A histidine, the residue on which HPr proteins typically carry a phosphoryl group, sits in a loop beside a largely nonpolar helical surface of the HPr domain-containing protein from Hungatella hathewayi. That surface was the target of a 93-residue minibinder. All structures were generated by modelling, and every effect on binding is a prediction drawn from them, with nothing measured.

Target sequence: MMEREVICGLPAGIHARTAVELYCLAKKYSGTMTLEHEGVCSNLLSMLDIMRLNVACGDKVRLAIQSPEETMAMEAIVNYIQGGQL

Starting binder: GVVIIFSSPNIVVSEEDGNIIIKLTYFDEDLKKEVTATIIIDKDGNVKEYIREIEGVEEPIRFKFYLGSEDPPENVPKWLIDFVKAIFDNVNQ

The predicted pose of the binder on its target:
Amino acid sequence: MMEREVICGLPAGIHARTAVELYCLAKKYSGTMTLEHEGVCSNLLSMLDIMRLNVACGDKVRLAIQSPEETMAMEAIVNYIQGGQL
Amino acid sequence: GVVIIFSSPNIVVSEEDGNIIIKLTYFDEDLKKEVTATIIIDKDGNVKEYIREIEGVEEPIRFKFYLGSEDPPENVPKWLIDFVKAIFDNVNQ
């Protein structure tokens, strides 16, 4: 399992478009992937959970990944949340 | 009755009589205008209504389609199609 704190660099935060892009990115990997914001924990394979996080640009989030692919998944998801393009 | 599944200032997801209803307001980068989309989806993934209200345009545009179609409607952003599919899948799991 890998855990990392990430500062959200997405200008619009995690909303409709960025939420679905994050969801689609996470679906490429197997295992358990969760994102936590201010005590609210979201399964990245649940679109409704992601939308309930209410992450804004500049917010700190905690990403936890338990996967055979966790190194690749962590790198990809962290890069996206920090403001990288897919 | 109507059951609210998710609600925010710009997104409402609800269920009525087995249909999923999504109302979403977003800024359309191609039109450079706010768009409000209302999508009504039956349990089989048929979009029974897609209503598009564009800022400054009086008459809404209406159409129907199947979510699994390889040929989605023109001028609907791909991310919005993906969003609707993700909501549909998540609600029906």
């Amino acid at each position: 399992m890998m855990e990392r704190e990430v500062i959200c660099g997405l200008p619009a935060g995690i909303h409709a478009r960025t939420a679905v892009e994050l969801y689609c990115l996470a679906k490429k990997y197997s295992g358990t992937m969760t994102l936590e914001h201010e005590g609210v924990c979201s399964n990245l394979l649940s679109m409704l959970d992601i939308m309930r996080l209410n992450v804004a640009c500049g917010d700190k989030v905690r990403l936890a990944i338990q996967s055979p692919e966790e190194t690749m998944a962590m790198e990809a998801i962290v890069n996206y949340i920090q403001g990288g393009q897919l | 009755g109507v059951v609210i599944i998710f609600s925010s200032p710009n997104i409402v997801v609800s269920e009525e009589d087995g249909n999923i209803i999504i109302k979403l307001t977003y800024f359309d980068e191609d039109l450079k205008k706010e768009v409000t989309a209302t999508i009504i989806i039956d349990k089989d993934g048929n979009v029974k209504e897609y209503i598009r209200e564009i800022e400054g345009v009086e008459e809404p545009i209406r159409f129907k389609f199947y979510l699994g179609s390889e040929d989605p409607p023109e001028n609907v952003p791909k991310w919005l199609i993906d969003f609707v599919k993700a909501i549909f899948d998540n609600v029906n799991q």

The binder's helix laid Trp79, Phe83, Ala86, Ile87 and Asn90 across the target, from Ala16 and Val20 to Ser46 and Met47. Its strand residues Ile5, Phe6 and Ile11 together reached target Ala16, Leu48, Met51 and Arg52. Each variant carried mutations in the binder and was compared with the parent, the best design up to that point.

## Variant 1: F83Y/N90Y

Phe83 lay against target Ala16, Val20, Met47 and Met51, while Asn90 touched Leu48 and hydrogen-bonded to Ser46 and the Met47 backbone. With tyrosine at both positions, the variant was predicted to bind much more weakly. No reliable pose emerged. A hydroxyl may be costly in the nonpolar surroundings of position 83, and a ring may fit poorly at 90.

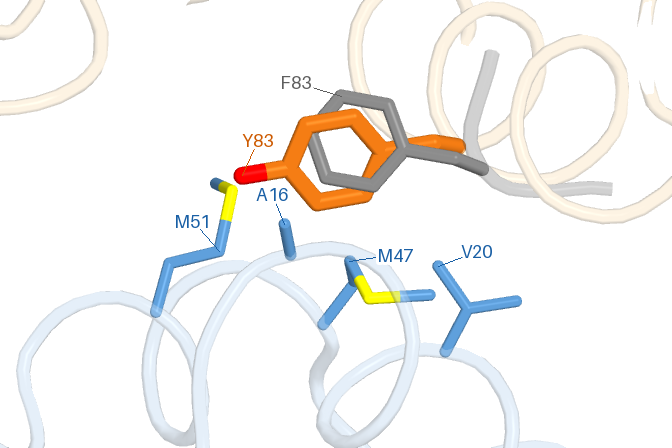
F83Y beside Ala16, Val20, Met47 and Met51, with the old side chain gray, the new one orange and target residues blue. These views use one predicted model apiece and draw its polar contacts as dashes; some don't hold up in repeat predictions, and the text doesn't count them.

## Variant 2: F6H/N90Y

Here the same Asn90 mutation accompanied replacement of Phe6, which rested on target Met51 and Arg52. Weaker binding was predicted. His6 kept both neighbours and added Leu48, but Tyr90 touched only Leu48, so the lost hydrogen bonds were a plausible cost.

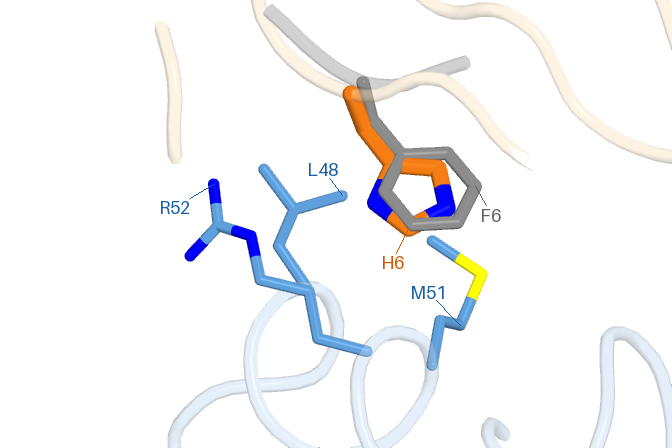
F6H with target Leu48, Met51 and Arg52.

## Variant 3: F6I/N90T

Branched side chains replaced the ring on target Met51 and Arg52 and the amide at Ser46. The model predicted far weaker binding. Ile6 met Leu48 and Met51 but missed Arg52, and Thr90 touched Leu48 alone, its hydroxyl perhaps too short to replace the amide.

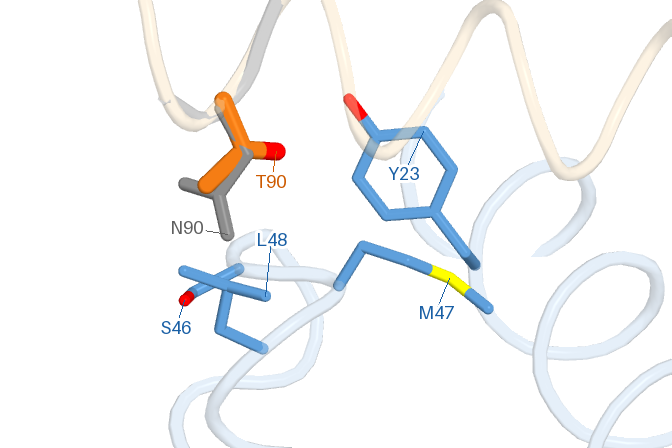
N90T with target Tyr23, Ser46, Met47 and Leu48.

## Variant 4: A86N/V91E

Ala86 sat against target Tyr23 and Met47, whereas Val91 had no consistent partner. This variant was predicted to bind much more weakly and could not be placed with confidence. A larger, polar group may have crowded the space that the alanine methyl filled.

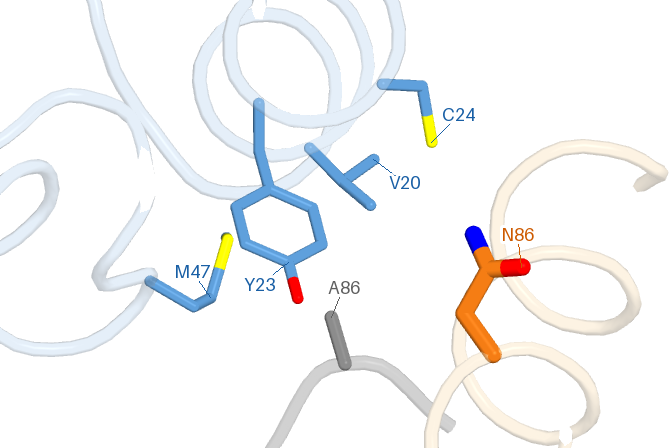
A86N laid onto the parent's pose, with target Val20, Tyr23, Cys24 and Met47.

## Variant 5: I87L/N90F

Ile87 touched target Met47, whose backbone was hydrogen-bonded to Asn90. Predicted binding fell sharply. Leu87 met Leu48 instead, Phe90 made no stable contact, and the backbone hydrogen bond from binder Ile5 to target Arg52 disappeared. The helix had probably lost its polar anchor.

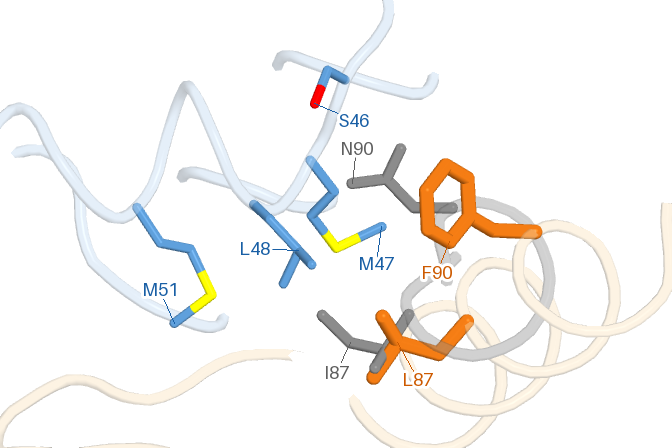
I87L/N90F with target Ser46, Met47, Leu48 and Met51.

## Variant 6: I5L/A86Q

Ile5 contacted target Leu48 as well as bonding to Arg52, and Ala86 faced Tyr23 and Met47. The pair was predicted to weaken binding greatly. Without a dependable pose the cause remained uncertain, although crowding at position 86 was again possible.

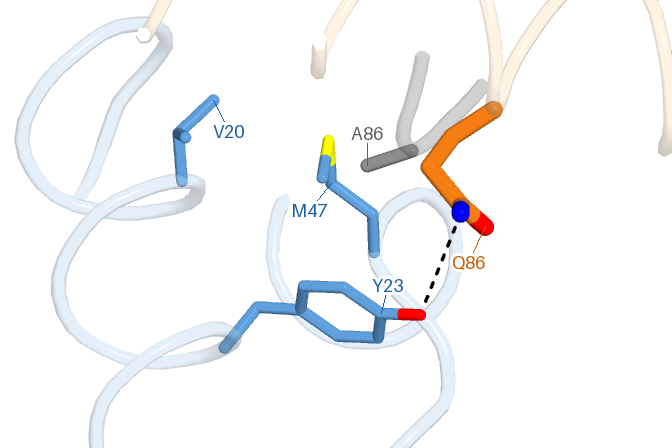
A86Q with target Val20, Tyr23 and Met47.

## Variant 7: F83I/A86N

Both Phe83 and Ala86 bordered target Met47, with Ala86 also reaching Tyr23. Much weaker binding was predicted. Ile83 retained all four of the ring's partners, but Asn86 lost Tyr23 and the Ile5 hydrogen bond vanished. A new salt bridge between binder Glu29 and target Arg17 apparently could not offset poorer packing.

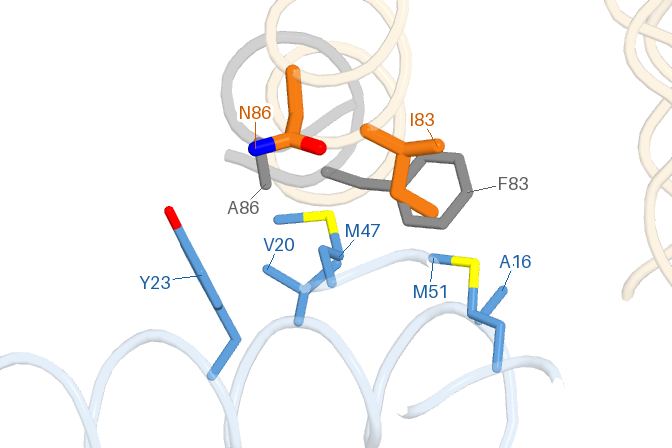
F83I/A86N with target Ala16, Val20, Tyr23, Met47 and Met51.

## Variant 8: F6Y/A86M

These mutations enlarged Phe6, on target Met51 and Arg52, and Ala86, on Tyr23 and Met47. The variant was predicted to bind far more weakly. Yet Tyr6 gained a hydrogen bond to the Met51 backbone and Met86 added Val20, while binder Ile11 lost Ala16. The contacts gave no clear explanation, though even nonpolar bulk may be unwelcome at 86.

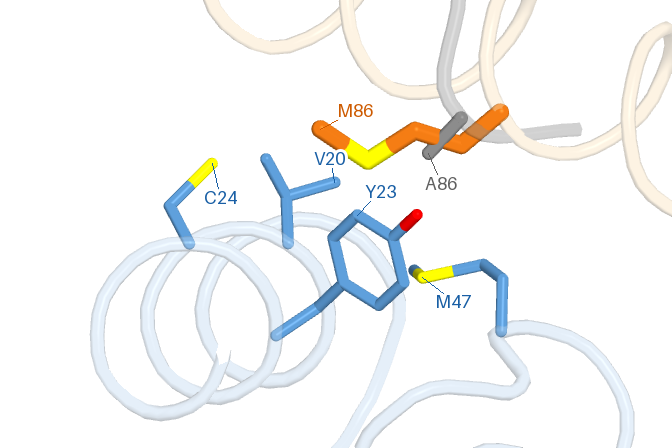
A86M with target Val20, Tyr23, Cys24 and Met47.

## Variant 9: F6W/N90R

Larger residues replaced Phe6, beside target Met51 and Arg52, and Asn90, at Ser46 and Met47. Binding was predicted to be much weaker. Trp6 exchanged Met51 for Leu48, and Arg90 bonded to Ser46 but not to the Met47 backbone. Arginine cannot accept a hydrogen bond from a backbone NH, which may have mattered here.

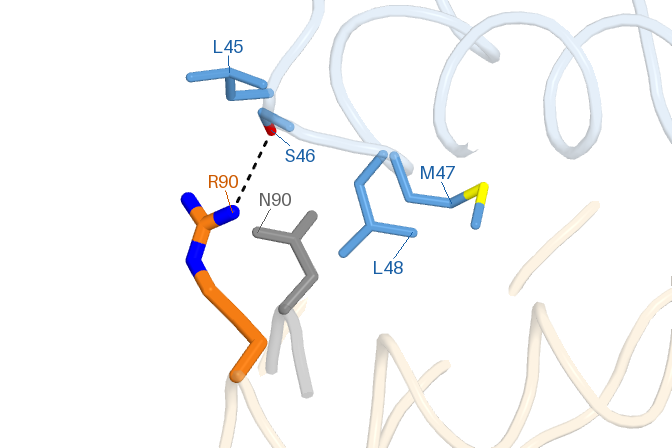
N90R with target Leu45, Ser46, Met47 and Leu48.

## Variant 10: I11L/E29D

Ile11, on the second strand, touched target Ala16, and the loop residue Glu29 had no lasting contact. This variant was predicted to bind more tightly and became the parent. Leu11 lay on Met51, while Asp29 stayed clear of the target. Binder Leu24 now met Ala16, Asn10 met target His15, and Thr25 formed a backbone hydrogen bond to His15, although the Ile5 bond was lost.

The sheet seems to have settled against the histidine loop, but neither mutation was tested alone. In this parent, Phe6 and Ile87 also reached Leu48, Tyr26 touched Ala16, and Asn90 only grazed its partners.

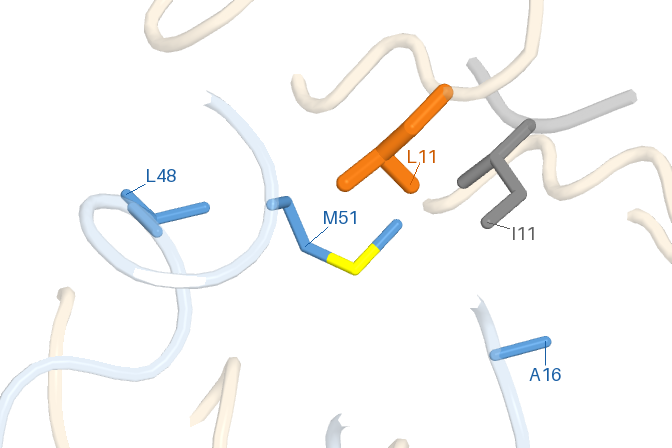
I11L with target Ala16, Leu48 and Met51.

## Variant 11: F6L/L24Y

Phe6 now spanned target Leu48, Met51 and Arg52, and Leu24 rested on Ala16. Against the new parent, predicted binding was far weaker. Leu6 kept only Leu48, and although Tyr24 still touched Ala16, both His15 contacts were lost. Either mutation could have unseated the sheet.

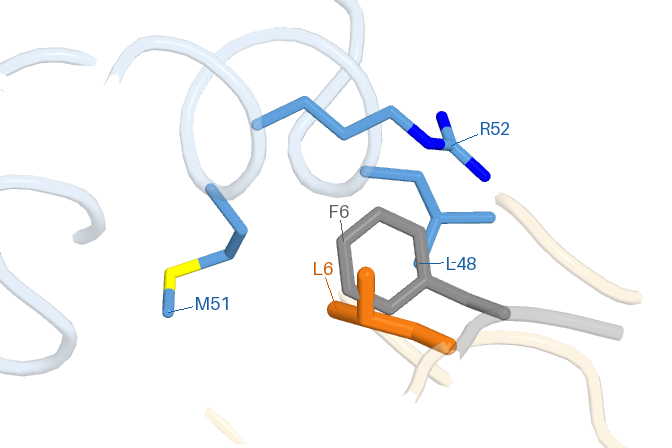
F6L with target Leu48, Met51 and Arg52.

## Variant 12: F6Q/I87Y

Phe6 and Ile87 shared target Leu48, and Ile87 also covered Met47. Their replacement was predicted to weaken binding severely. Gln6 scarcely brushed Leu48, Tyr87 lost Met47, and the His15 contacts disappeared. A flexible amide was probably a poor cover for this nonpolar patch.

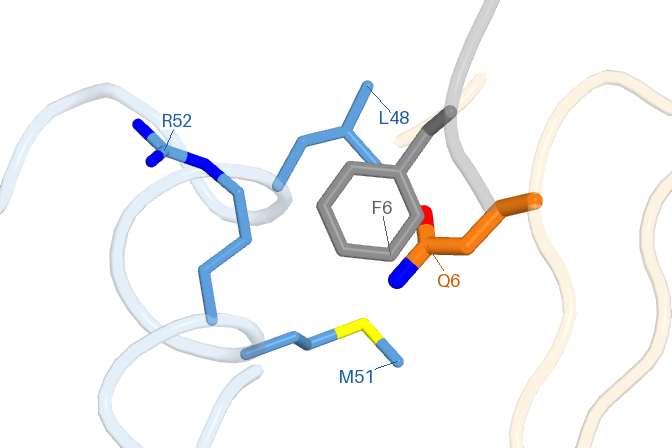
F6Q with target Leu48, Met51 and Arg52.

## Variant 13: Y26L/N90A

Tyr26 lay on target Ala16, while Asn90 lightly touched Ser46, Met47 and Leu48. The variant was predicted to bind more weakly. Leu26 made no persistent contact, Ala90 met only Leu48, and His15 was again released. The Tyr26 ring may have helped to seat the third strand.

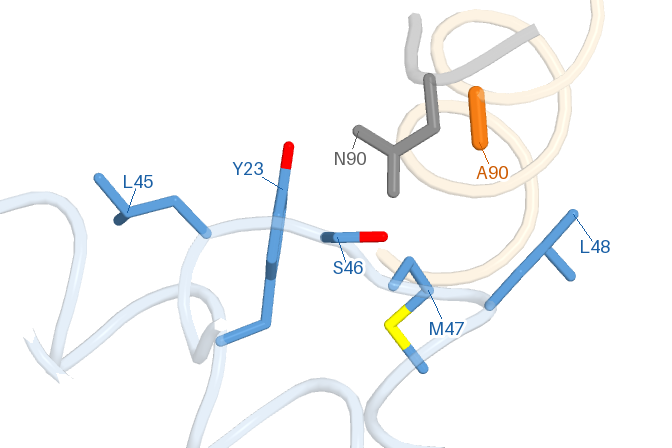
N90A with target Tyr23, Leu45, Ser46, Met47 and Leu48.

## Variant 14: L24V/A86K

Leu24, on target Ala16, was shortened, and Ala86, on Tyr23 and Met47, was lengthened. A large loss of binding was predicted. Val24 hardly reached Ala16 and the His15 contacts were lost. Lys86 kept both neighbours but, like every replacement at this position, probably needed more room than was available.

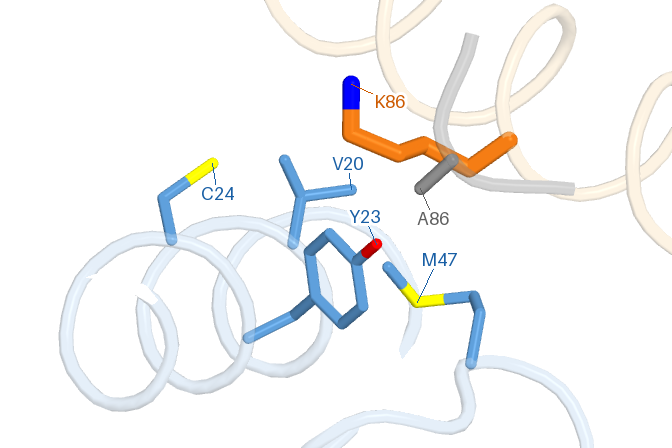
A86K with target Val20, Tyr23, Cys24 and Met47.

## Variant 15: F6M/F83M

Methionine replaced the two rings flanking target Met51, Phe6 and Phe83. The variant was predicted to bind much more weakly. Met6 kept all three partners, but Met83 and binder Leu24 both lost Ala16. Flexible chains may fill these spaces less well than flat, rigid rings.

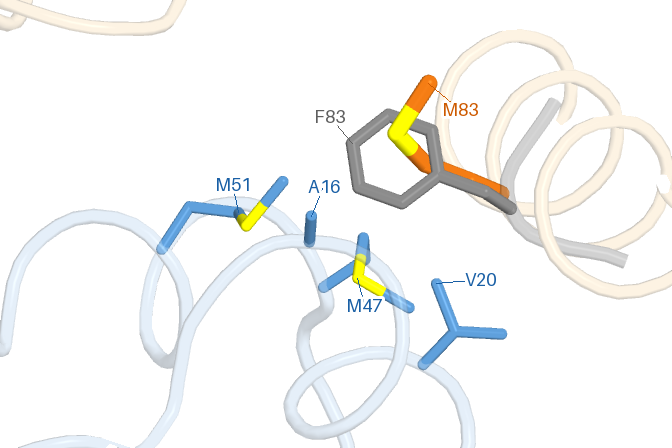
F83M with target Ala16, Val20, Met47 and Met51.

## Variant 16: S8V/N90E

Ser8 had no regular target contact, and Asn90 only skimmed Ser46, Met47 and Leu48. Tighter binding was predicted, and this variant became the parent, retaining I11L/E29D. Val8 lightly touched Met51 and Arg52. Glu90 packed against Ser46 and Leu48 and restored the hydrogen bonds to Ser46 and the Met47 backbone.

Carboxylates suit the start of a helix, where backbone NH groups lack partners. That chemistry may explain the gain, although a contribution from Val8 could not be excluded.

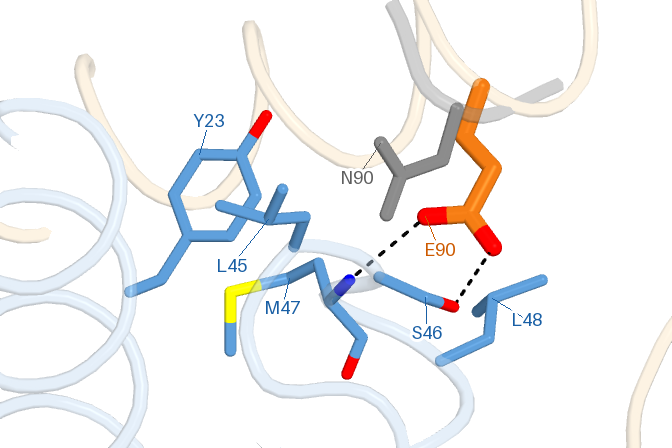
N90E with target Tyr23, Leu45, Ser46, Met47 and Leu48.

## Variant 17: I4V/S14A

Neither strand residue, Ile4 or Ser14, made steady contact with the target. Predicted binding was essentially unchanged, and the parent was kept. The replacements also stayed off the interface, which probably explains their neutrality.

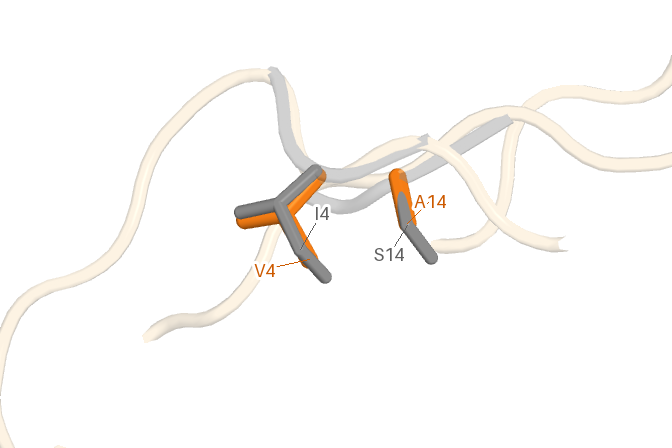
I4V/S14A, with no target residue near enough to be drawn.

## Variant 18: I4V/D44N

I4V was next paired with a mutation of the loop residue Asp44, which likewise had no stable target partner. The variant was predicted to bind about as tightly as the parent, which was retained. Neither new side chain engaged the target.

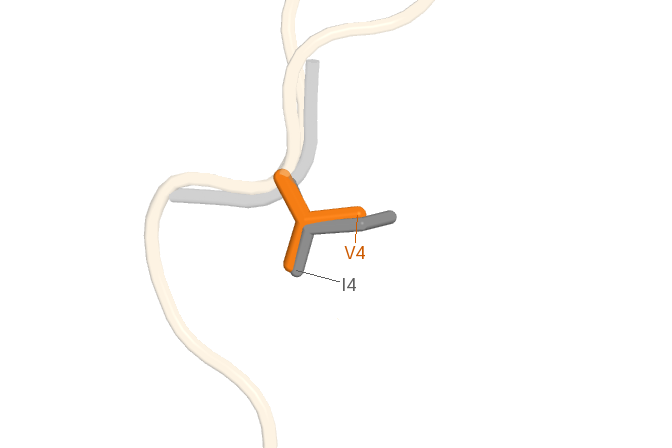
I4V, with no target residue within drawing range.

## The resulting design

The best design was variant 16, carrying S8V/I11L/E29D/N90E. Its interface was modelled with confidence, and it was predicted to bind more tightly than the starting binder.

Final binder: GVVIIFSVPNLVVSEEDGNIIIKLTYFDDDLKKEVTATIIIDKDGNVKEYIREIEGVEEPIRFKFYLGSEDPPENVPKWLIDFVKAIFDEVNQ

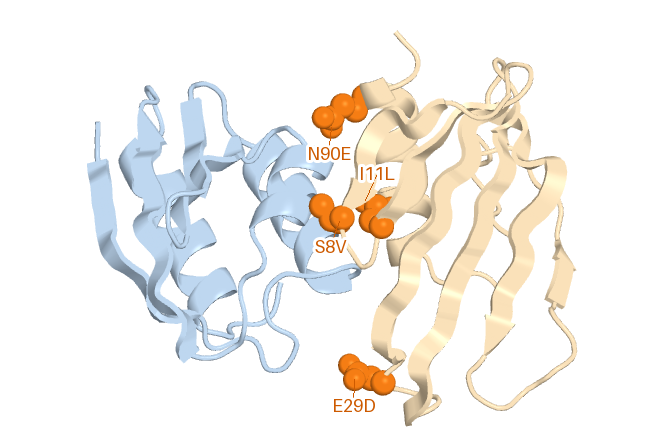
The final complex, with the target pale blue, the binder pale orange and side chains that differ from the start as orange spheres.

Because mutations came in pairs, preferences at single positions remain inferences. The predictions favored a nonpolar core, with binder Phe83 over target Ala16, Val20, Met47 and Met51, Phe6 across Leu48, Met51 and Arg52, and Ile87 on Met47 and Leu48. Trp79, never mutated, covered Ala16, Arg17 and Val20. At one edge they favored binder Leu11 on Met51 and Leu24 and Tyr26 on Ala16, with Asn10 and the Thr25 backbone meeting His15. At the other they favored an acceptor at binder position 90, preferably glutamate, able to reach both target Ser46 and the Met47 backbone.

The changes to avoid, on these predictions, were replacing either phenylalanine, putting anything larger than alanine at 86 against target Tyr23 and Met47, and placing an aromatic, basic or very short side chain at 90.